# Nanobody replacements against an Alicyclobacillus KOW domain-containing protein

Target, a KOW domain-containing protein from Alicyclobacillus (possibly one domain of it): MARHPDLPDIGSMVEVLRGRDKGLFGIVVGFDGNRFLLIADGDKRKAERPKKKNALHVRKLPYTASDVVEALKVDGKVTNARLRYAVRQFDEMRQGMTTVATEEGGARNG

Starting nanobody (VHH), numbered sequentially like the target: QVQLQESGGGLVQAGGSLRLSCAAAGRTSSILLMGWFRQAPGKEREFVGTMFWVTGSTYYADSVKGRFIISRDNAKNTVYLQMNSLKPEDTAVYYCAAKLQPGSPGASNKYWGQGTQVTVSS

Co-folded model of the target and the binder:
Amino acid sequence: MARHPDLPDIGSMVEVLRGRDKGLFGIVVGFDGNRFLLIADGDKRKAERPKKKNALHVRKLPYTASDVVEALKVDGKVTNARLRYAVRQFDEMRQGMTTVATEEGGARNG
Amino acid sequence: QVQLQESGGGLVQAGGSLRLSCAAAGRTSSILLMGWFRQAPGKEREFVGTMFWVTGSTYYADSVKGRFIISRDNAKNTVYLQMNSLKPEDTAVYYCAAKLQPGSPGASNKYWGQGTQVTVSS
């Protein structure tokens, strides 16, 4: 039985709320038991060595990296480049200003 | 490190139902996902559906969505594929697959069962 129906699912962006990594963002790429998330950003916390964090010490954010979910559900793995891209896209969206400044046909629909 | 055994395949009439099972043995405490793929003769193996183990979240190929249901029995480390409203194009060898949590030994591998034949007659 899953321990908590509210656990951030694969591909969810989370913010670390405690410890040395407080304030950092990462993407859920796995679990350790029913209480811990495995999170990665493709940079300091790479896909092949994600960081284990207690689920109660993160905040689930309203952003799911759909291309990370797609890679994991079909291929069973995700590249660090894809993770870095998802984190950058989230960070730009969170700042608000950069998404407003993006013109139609900017990176030509990146 | 993980051994998968499918069962439940067989011959069924179009419109019928069949339930496949896949039991996992070995190092099962670090399973990230279990799911189902299928391969018809002369075609590439295609994704059918998967379940992420800890959350129970399921994802399905569009061709089976609404007709196939993945469920599990945690006590037995077993995933099921309930196939309803079967069509002749569902005829294939069905493979169970598993992937381990990233960072664990063997996480780079995708584990496969031997496959079980499903044949849907018109």
């Amino acid at each position: 039985m899953a321990r908590h129906p509210d656990l951030p699912d694969i591909g969810s962006m989370v913010e670390v709320l405690r410890g040395r990594d407080k304030g950092l963002f990462g993407i859920v790429v796995g679990f350790d038991g029913n209480r811990f998330l495995l999170i990665a950003d493709g940079d300091k916390r790479k896909a092949e060595r994600p960081k284990k964090k207690n689920a109660l010490h993160v905040r689930k954010l309203p952003y799911t990296a759909s291309d990370v979910v797609e890679a994991l559900k079909v291929d069973g793995k995700v590249t660090n480049a894809r993770l870095r891209y998802a984190v950058r896209q989230f960070d730009e969206m969170r700042q608000g200003m950069t998404t407003v400044a993006t013109e139609e046909g900017g990176a030509r629909n990146g | 490190q993980v051994q998968l055994q499918e069962s439940g395949g067989g011959l069924v009439q179009a419109g019928g139902s069949l339930r496949l099972s896949c039991a996992a043995a070995g190092r099962t405490s670090s399973i990230l996902l279990m799911g189902w793929f299928r391969q018809a003769p002369g075609k590439e193996r295609e994704f059918v559906g998967t379940m992420f183990w800890v959350t129970g979240s399921t994802y399905y190929a569009d061709s089976v969505k609404g007709r196939f249901i993945i469920s599990r029995d945690n006590a037995k480390n077993t995933v099921y594929l309930q196939m309803n409203s079967l069509k002749p194009e569902d005829t294939a060898v069905y493979y169970c697959a598993a992937k381990l949590q990233p960072g664990s030994p063997g996480a780079s591998n995708k584990y496969w069962g031997q496959g079980t034949q499903v044949t849907v007659s018109s």

All structures and binding effects here are model predictions, and experiments might show something different.

## Lys99Thr

When Lys99Thr was introduced, the predicted complex with the target was weaker. Lys99, in the binder's CDR3, had rested against target Gly76. The threonine candidate could not be placed with confidence, but a short, uncharged side chain probably lacked the reach to touch that loop.

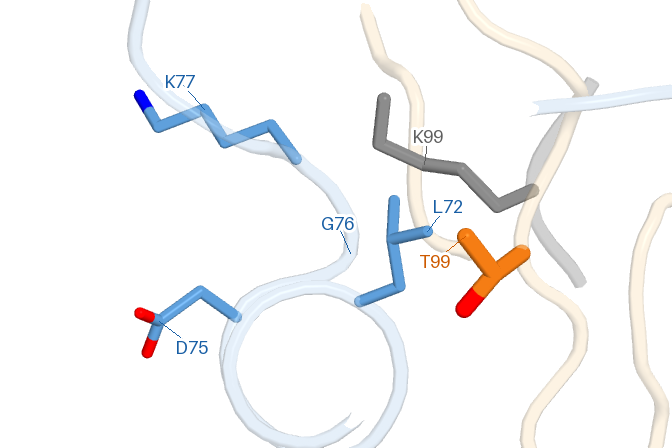
Lys99Thr near target Asp75 and Gly76, with the old side chain in gray, the new one in orange and target residues in blue. Dashes in these pictures mark polar contacts in a single prediction; the text counts only contacts that most of the models share.

## Pro102Ala

Variant Pro102Ala showed a large loss in predicted affinity and no dependable binding arrangement. The CDR3 proline had lain against target Val29, Gly30, Leu38 and Pro50, a largely nonpolar patch. Alanine offers less surface and frees the backbone, either of which could have mattered.

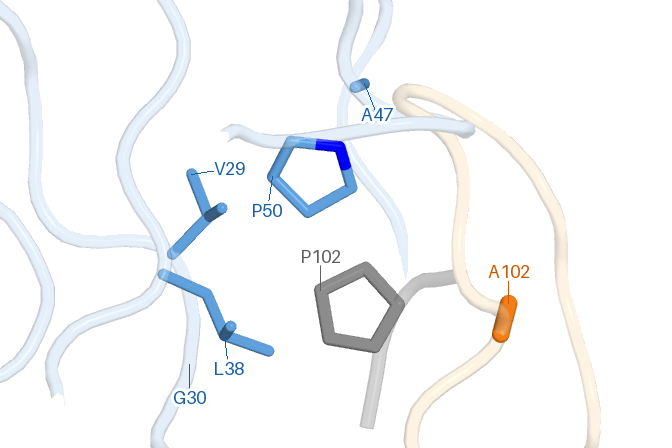
Pro102Ala overlaid on the earlier pose, with target Val29, Gly30, Leu38 and Pro50.

## Pro102Gly

Modelled binding strength for Pro102Gly seemed far lower than for the running best, and its position on the target was uncertain. Glycine removed the side chain at the same patch altogether. As with alanine, lost packing and a floppier CDR3 were plausible causes.

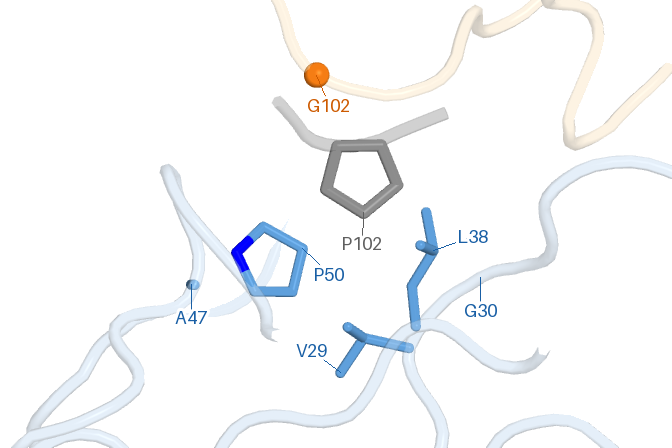
Pro102Gly overlaid on the earlier pose, with target Val29, Gly30, Leu38 and Pro50.

## Phe52Tyr/Lys110Arg

The Phe52Tyr/Lys110Arg variant was predicted to lose affinity. In CDR2, Phe52 had contacted target Ile10, Leu72 and Lys73, while CDR3 Lys110 had hydrogen-bonded to the backbone of target Val74. The candidate added a hydroxyl in mostly nonpolar surroundings and enlarged a charged group. Its contacts could not be resolved, and it did not separate the two effects.

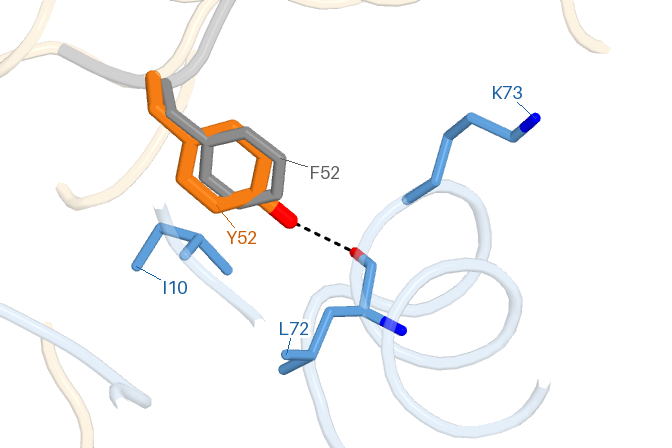
The Phe52Tyr replacement beside target Ile10, Leu72 and Lys73.

## Lys99Asn

With Lys99Asn applied to the binder, computed binding went down sharply, and no reliable complex emerged. Asparagine, like threonine, is shorter than lysine and neutral. The two results suggested that length or positive charge mattered beside target Gly76 and its acidic neighbour Asp75, without explaining why asparagine fared worse.

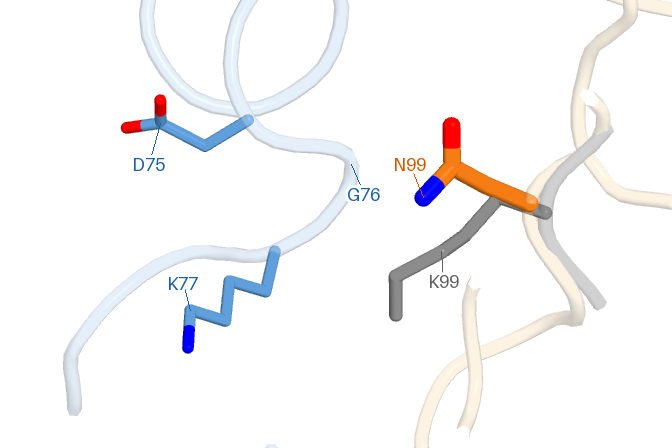
Lys99Asn beside target Asp75, Gly76 and Lys77.

## Gln101Glu

When Gln101Glu was introduced, the modelled complex was much weaker and its geometry doubtful. CDR3 Gln101 had lain along target Gly30 and Phe31, hydrogen-bonding to the Phe31 backbone. Glutamate has nearly the same shape but cannot donate a side-chain hydrogen bond, and its negative charge may have been unwelcome near target Asp32.

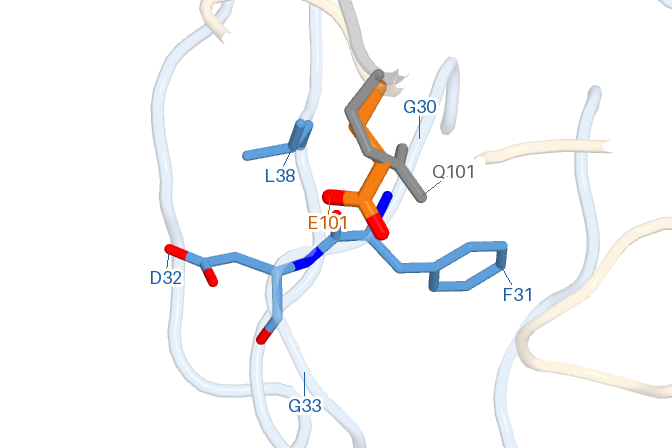
Gln101Glu overlaid on the earlier pose, with target Gly30, Phe31 and Asp32.

## Thr55Ile

Variant Thr55Ile gave a large loss in predicted affinity. Thr55 in CDR2 had hydrogen-bonded to target Asp9 while touching both Asp9 and Phe31. No trustworthy placement was found for the candidate, but isoleucine has no hydroxyl and would probably have put a bulkier hydrocarbon against the acidic residue.

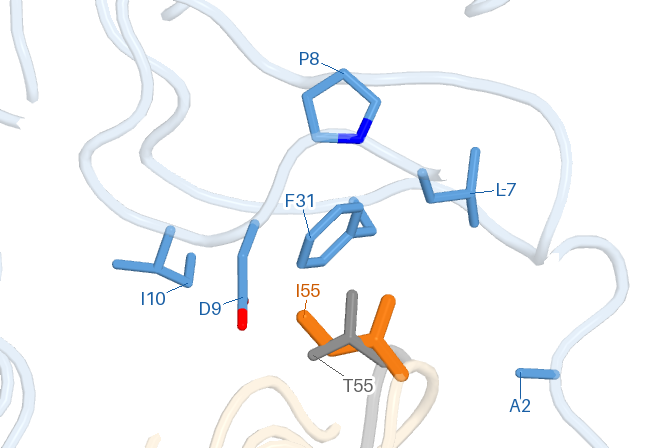
Thr55Ile overlaid on the earlier pose, with target Asp9, Ile10 and Phe31.

## Leu32Ile

Predicted binding for Leu32Ile was far below that of the running best, with no settled binding mode. Leu32 in CDR1 had only grazed target Ile10, Val29 and Gly30, so its contacts did not explain the drop. Branching closer to the backbone may have disturbed the binder's own loops.

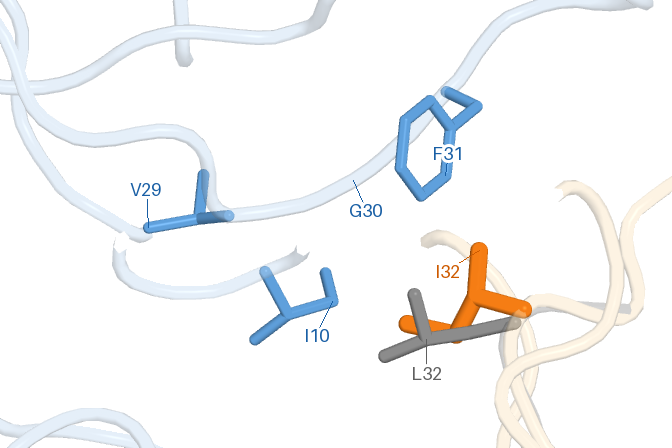
Leu32Ile overlaid on the earlier pose, with target Ile10, Val29 and Gly30.

## Lys110Arg

The Lys110Arg variant lost predicted affinity and could not be positioned reliably. Arginine kept the charge, but its broad, flat tip may have been a poor substitute for lysine's compact amine at the backbone of target Val74. Since this replacement was unfavorable alone, the earlier double replacement was no clear evidence against Tyr52 in the binder.

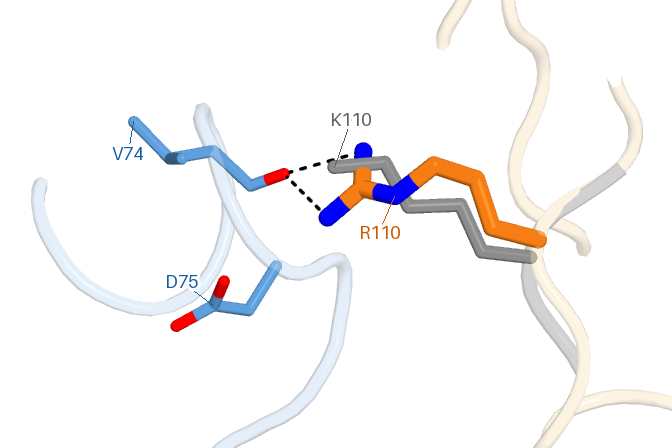
Lys110Arg beside target Val74 and Asp75.

## Ser57Val

Once Ser57Val was applied, computed binding fell steeply and the interface became uncertain. CDR2 Ser57 had been the binder's second hydrogen-bond partner for target Asp9, and valine cannot make that side-chain bond. Together with Thr55Ile, this suggested that the aspartate favored small hydroxyl-bearing neighbours.

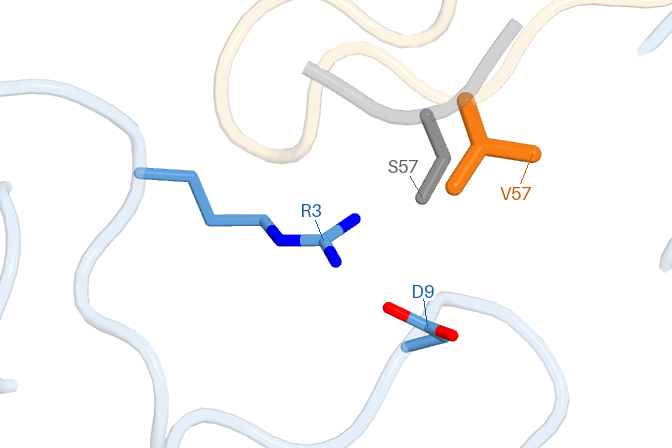
Ser57Val beside target Arg3 and Asp9.

## Lys110Tyr

When Lys110Tyr was introduced, the predicted complex was much weaker, with no convincing arrangement of the partners. Tyrosine replaced a flexible, charged chain with a stiff, neutral ring. Like arginine, it may have been unable to reproduce lysine's hydrogen bond to the target Val74 backbone.

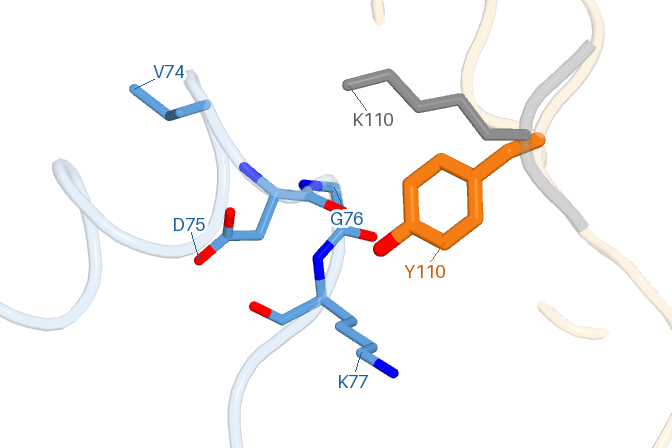
Lys110Tyr overlaid on the earlier pose, with target Val74, Asp75 and Gly76.

## Gly103Lys

Variant Gly103Lys brought a large loss in modelled affinity and an ill-defined complex. CDR3 Gly103 had made only glancing contact with target Glu48 and Pro50. Any attraction between lysine and the glutamate was apparently insufficient. The added chain may have been crowded, or the loop may have needed backbone angles that suit glycine.

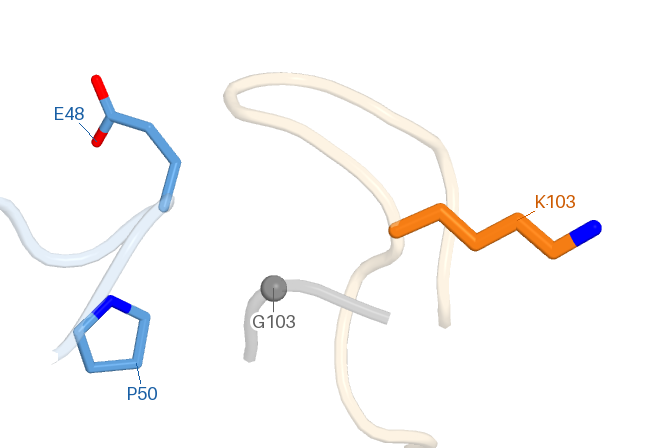
Gly103Lys overlaid on the earlier pose, with target Glu48 and Pro50.

## Gln101Asn

Predicted binding strength for Gln101Asn was higher than for the running best. Asparagine kept the hydrogen bond to the target Phe31 backbone and packed against target Leu38, where glutamine had packed against Gly30 and Phe31. Elsewhere, binder Pro102 gave up its Leu38 contact, while binder Leu33 reached target Lys73 and binder Lys99 reached target Asp75.

The shorter side chain retained the neutral amide that glutamate had lacked, and may have let the binder settle more snugly. This candidate became the running best.

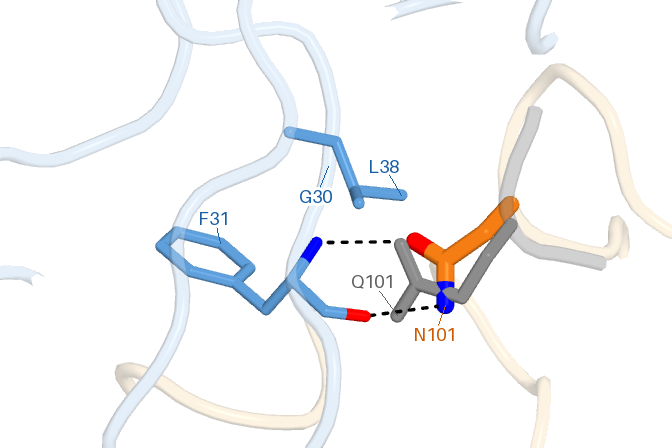
Gln101Asn beside target Gly30, Phe31 and Leu38.

## Pro102Phe

The Pro102Phe variant, built on Gln101Asn, was predicted to lose much of its affinity and had no secure placement. Binder Pro102 now lay against target Val29 and Pro50. With both smaller residues and a larger hydrophobic one faring badly, proline's compact shape or backbone constraint seemed to count for more than nonpolar surface alone.

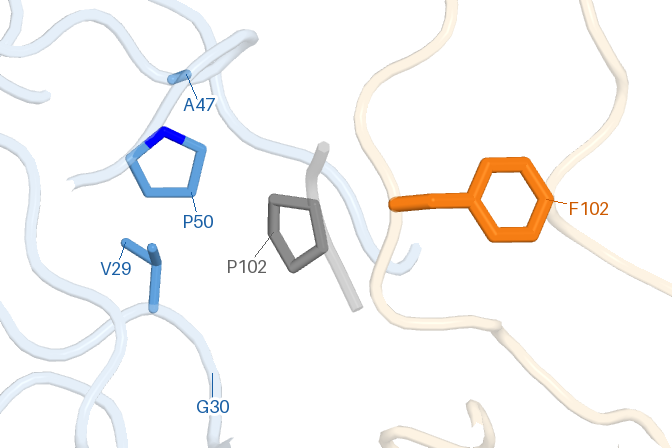
Pro102Phe overlaid on the earlier pose, with target Val29, Gly30, Ala47 and Pro50.

## Thr50Gly

With Thr50Gly applied, modelled binding went down greatly, and the new contacts could not be established. Thr50, at the start of CDR2, had packed against target Lys73. Glycine probably left a gap there and may also have loosened the binder's own structure.

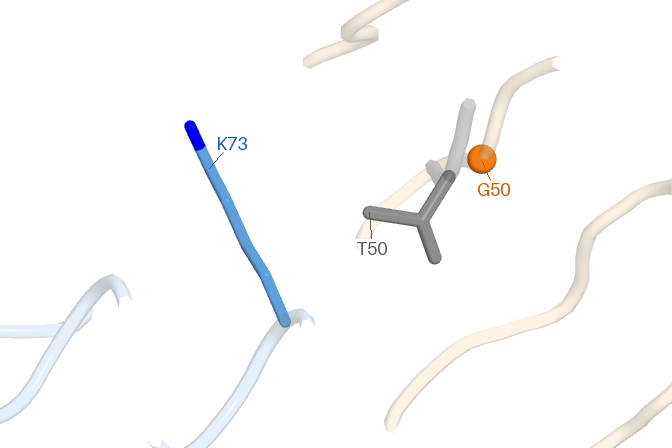
Thr50Gly beside target Lys73.

## Leu33Asn

When Leu33Asn was introduced, the predicted complex was tighter. CDR1 Leu33 had packed against target Lys73, whereas asparagine only brushed Leu72 and Lys73, so the contacts did not account for the gain. A polar amide may have suited the end of this target helix, where backbone carbonyls tend to be exposed. The running best became Leu33Asn/Gln101Asn.

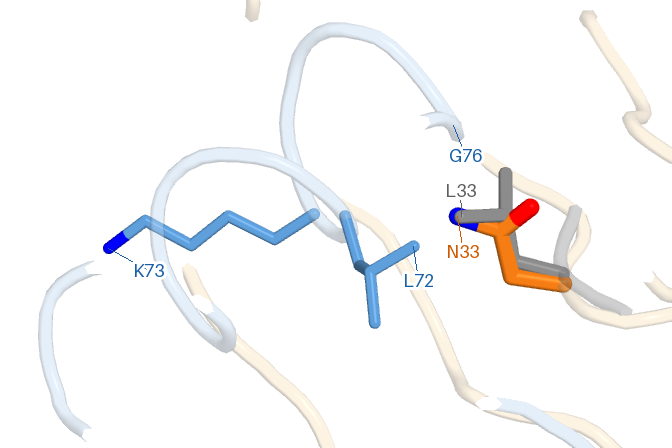
Leu33Asn beside target Leu72, Lys73 and Gly76.

## Thr50Lys/Pro102Arg

Variant Thr50Lys/Pro102Arg showed a large loss in computed affinity, without a credible bound structure. Binder Thr50 had touched target Lys73, and binder Pro102 had touched target Val29 and Pro50. The new lysine risked repulsion from a like charge, while arginine brought length and charge to a nonpolar patch. Either or both could have been responsible.

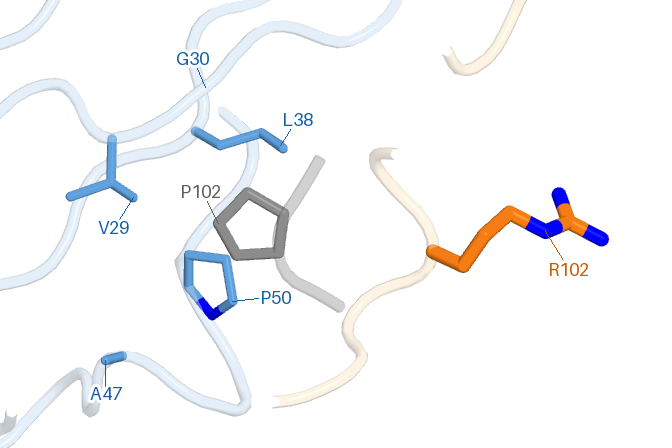
The Pro102Arg replacement overlaid on the earlier pose, with target Val29, Leu38 and Pro50.

## Phe52Ile/Tyr59Arg

Modelled binding strength for Phe52Ile/Tyr59Arg was higher than for the running best. In CDR2, Ile52 kept the phenylalanine's contacts with target Ile10 and Lys73 and exchanged Leu72 for Phe31. Tyr59 had packed against target Val69 and Lys73, whereas Arg59 stayed against Lys73 and formed a salt bridge with target Glu70.

Three hydrogen bonds also appeared: binder Asn33 to the target Leu72 backbone, and both Ser57 and the Thr58 backbone of the binder to target Lys73. Exchanging two aromatic rings may have let the target helix nestle among polar partners, although neither replacement was tested alone. Both were carried into the running best.

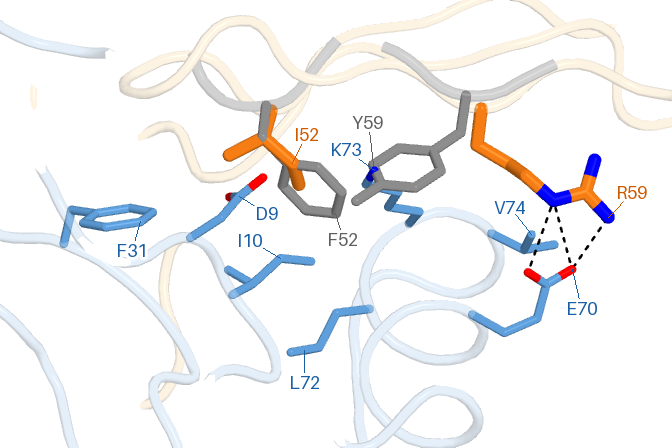
Phe52Ile/Tyr59Arg with target Ile10, Phe31, Glu70 and Lys73.

## Thr58Gly/Asn101Phe

The Thr58Gly/Asn101Phe variant was predicted to lose affinity heavily, and its binding mode was unresolved. Binder Thr58 had bonded to target Lys73 through its backbone, which glycine retains but makes more flexible. Binder Asn101 had by then packed against target Gly30, Phe31 and Leu38 and hydrogen-bonded to the Phe31 backbone. Phenylalanine removed the amide and added bulk, a plausible cause that could not be separated from the glycine's effect.

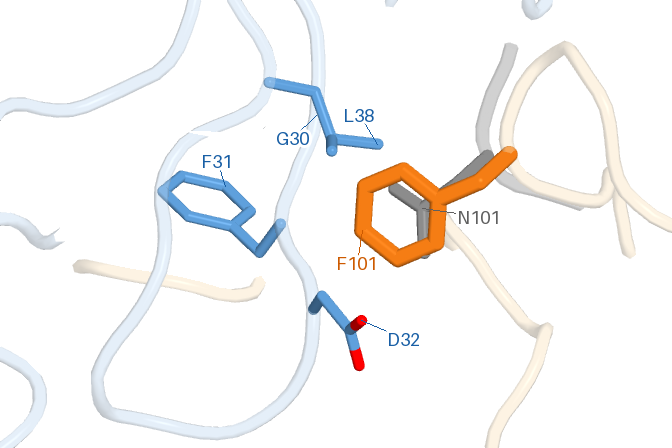
The Asn101Phe replacement overlaid on the earlier pose, with target Gly30, Phe31 and Leu38.

## The final design

The best design overall was Leu33Asn/Phe52Ile/Tyr59Arg/Gln101Asn. Its predicted binding was far stronger than that of the starting nanobody, and its interface was modelled with confidence.

Final sequence: QVQLQESGGGLVQAGGSLRLSCAAAGRTSSILNMGWFRQAPGKEREFVGTMIWVTGSTRYADSVKGRFIISRDNAKNTVYLQMNSLKPEDTAVYYCAAKLNPGSPGASNKYWGQGTQVTVSS

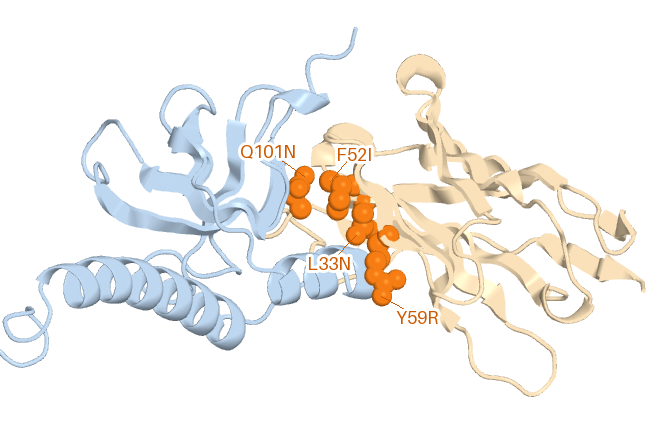
The whole final complex, with the target in pale blue, the binder in pale orange and the replaced side chains as orange spheres.

## What the predictions favored

At the target helix, the predictions favored a mix of packing and polar partners. Target Lys73 lay against binder Thr50, Ile52 and Arg59 and hydrogen-bonded to Ser57 and the Thr58 backbone. A small amide at binder position 33 met the target Leu72 backbone, and a long positive side chain at 59 met target Glu70. Binder framework residue Phe47 covered target Val74, and binder Lys99 reached target Gly76.

Around target Asp9, Ile10 and Phe31, the favored binder residues were small hydroxyl-bearing ones at 55 and 57 for the aspartate, with Ile52 and Val54 supplying nonpolar packing. Along the target's Val29 to Phe31 strand, the preference was for a short neutral amide at binder position 101 to bond with the backbone, followed by proline at 102.

The predictions disfavored hydrophobic replacements for the partners of target Asp9 and, in the binder, a negative charge at 101, shorter neutral residues at 99, glycine at 50 and every tested substitute for Pro102. They also favored keeping binder Leu32, Gly103 and Lys110, although none was among the main contacts of the final interface.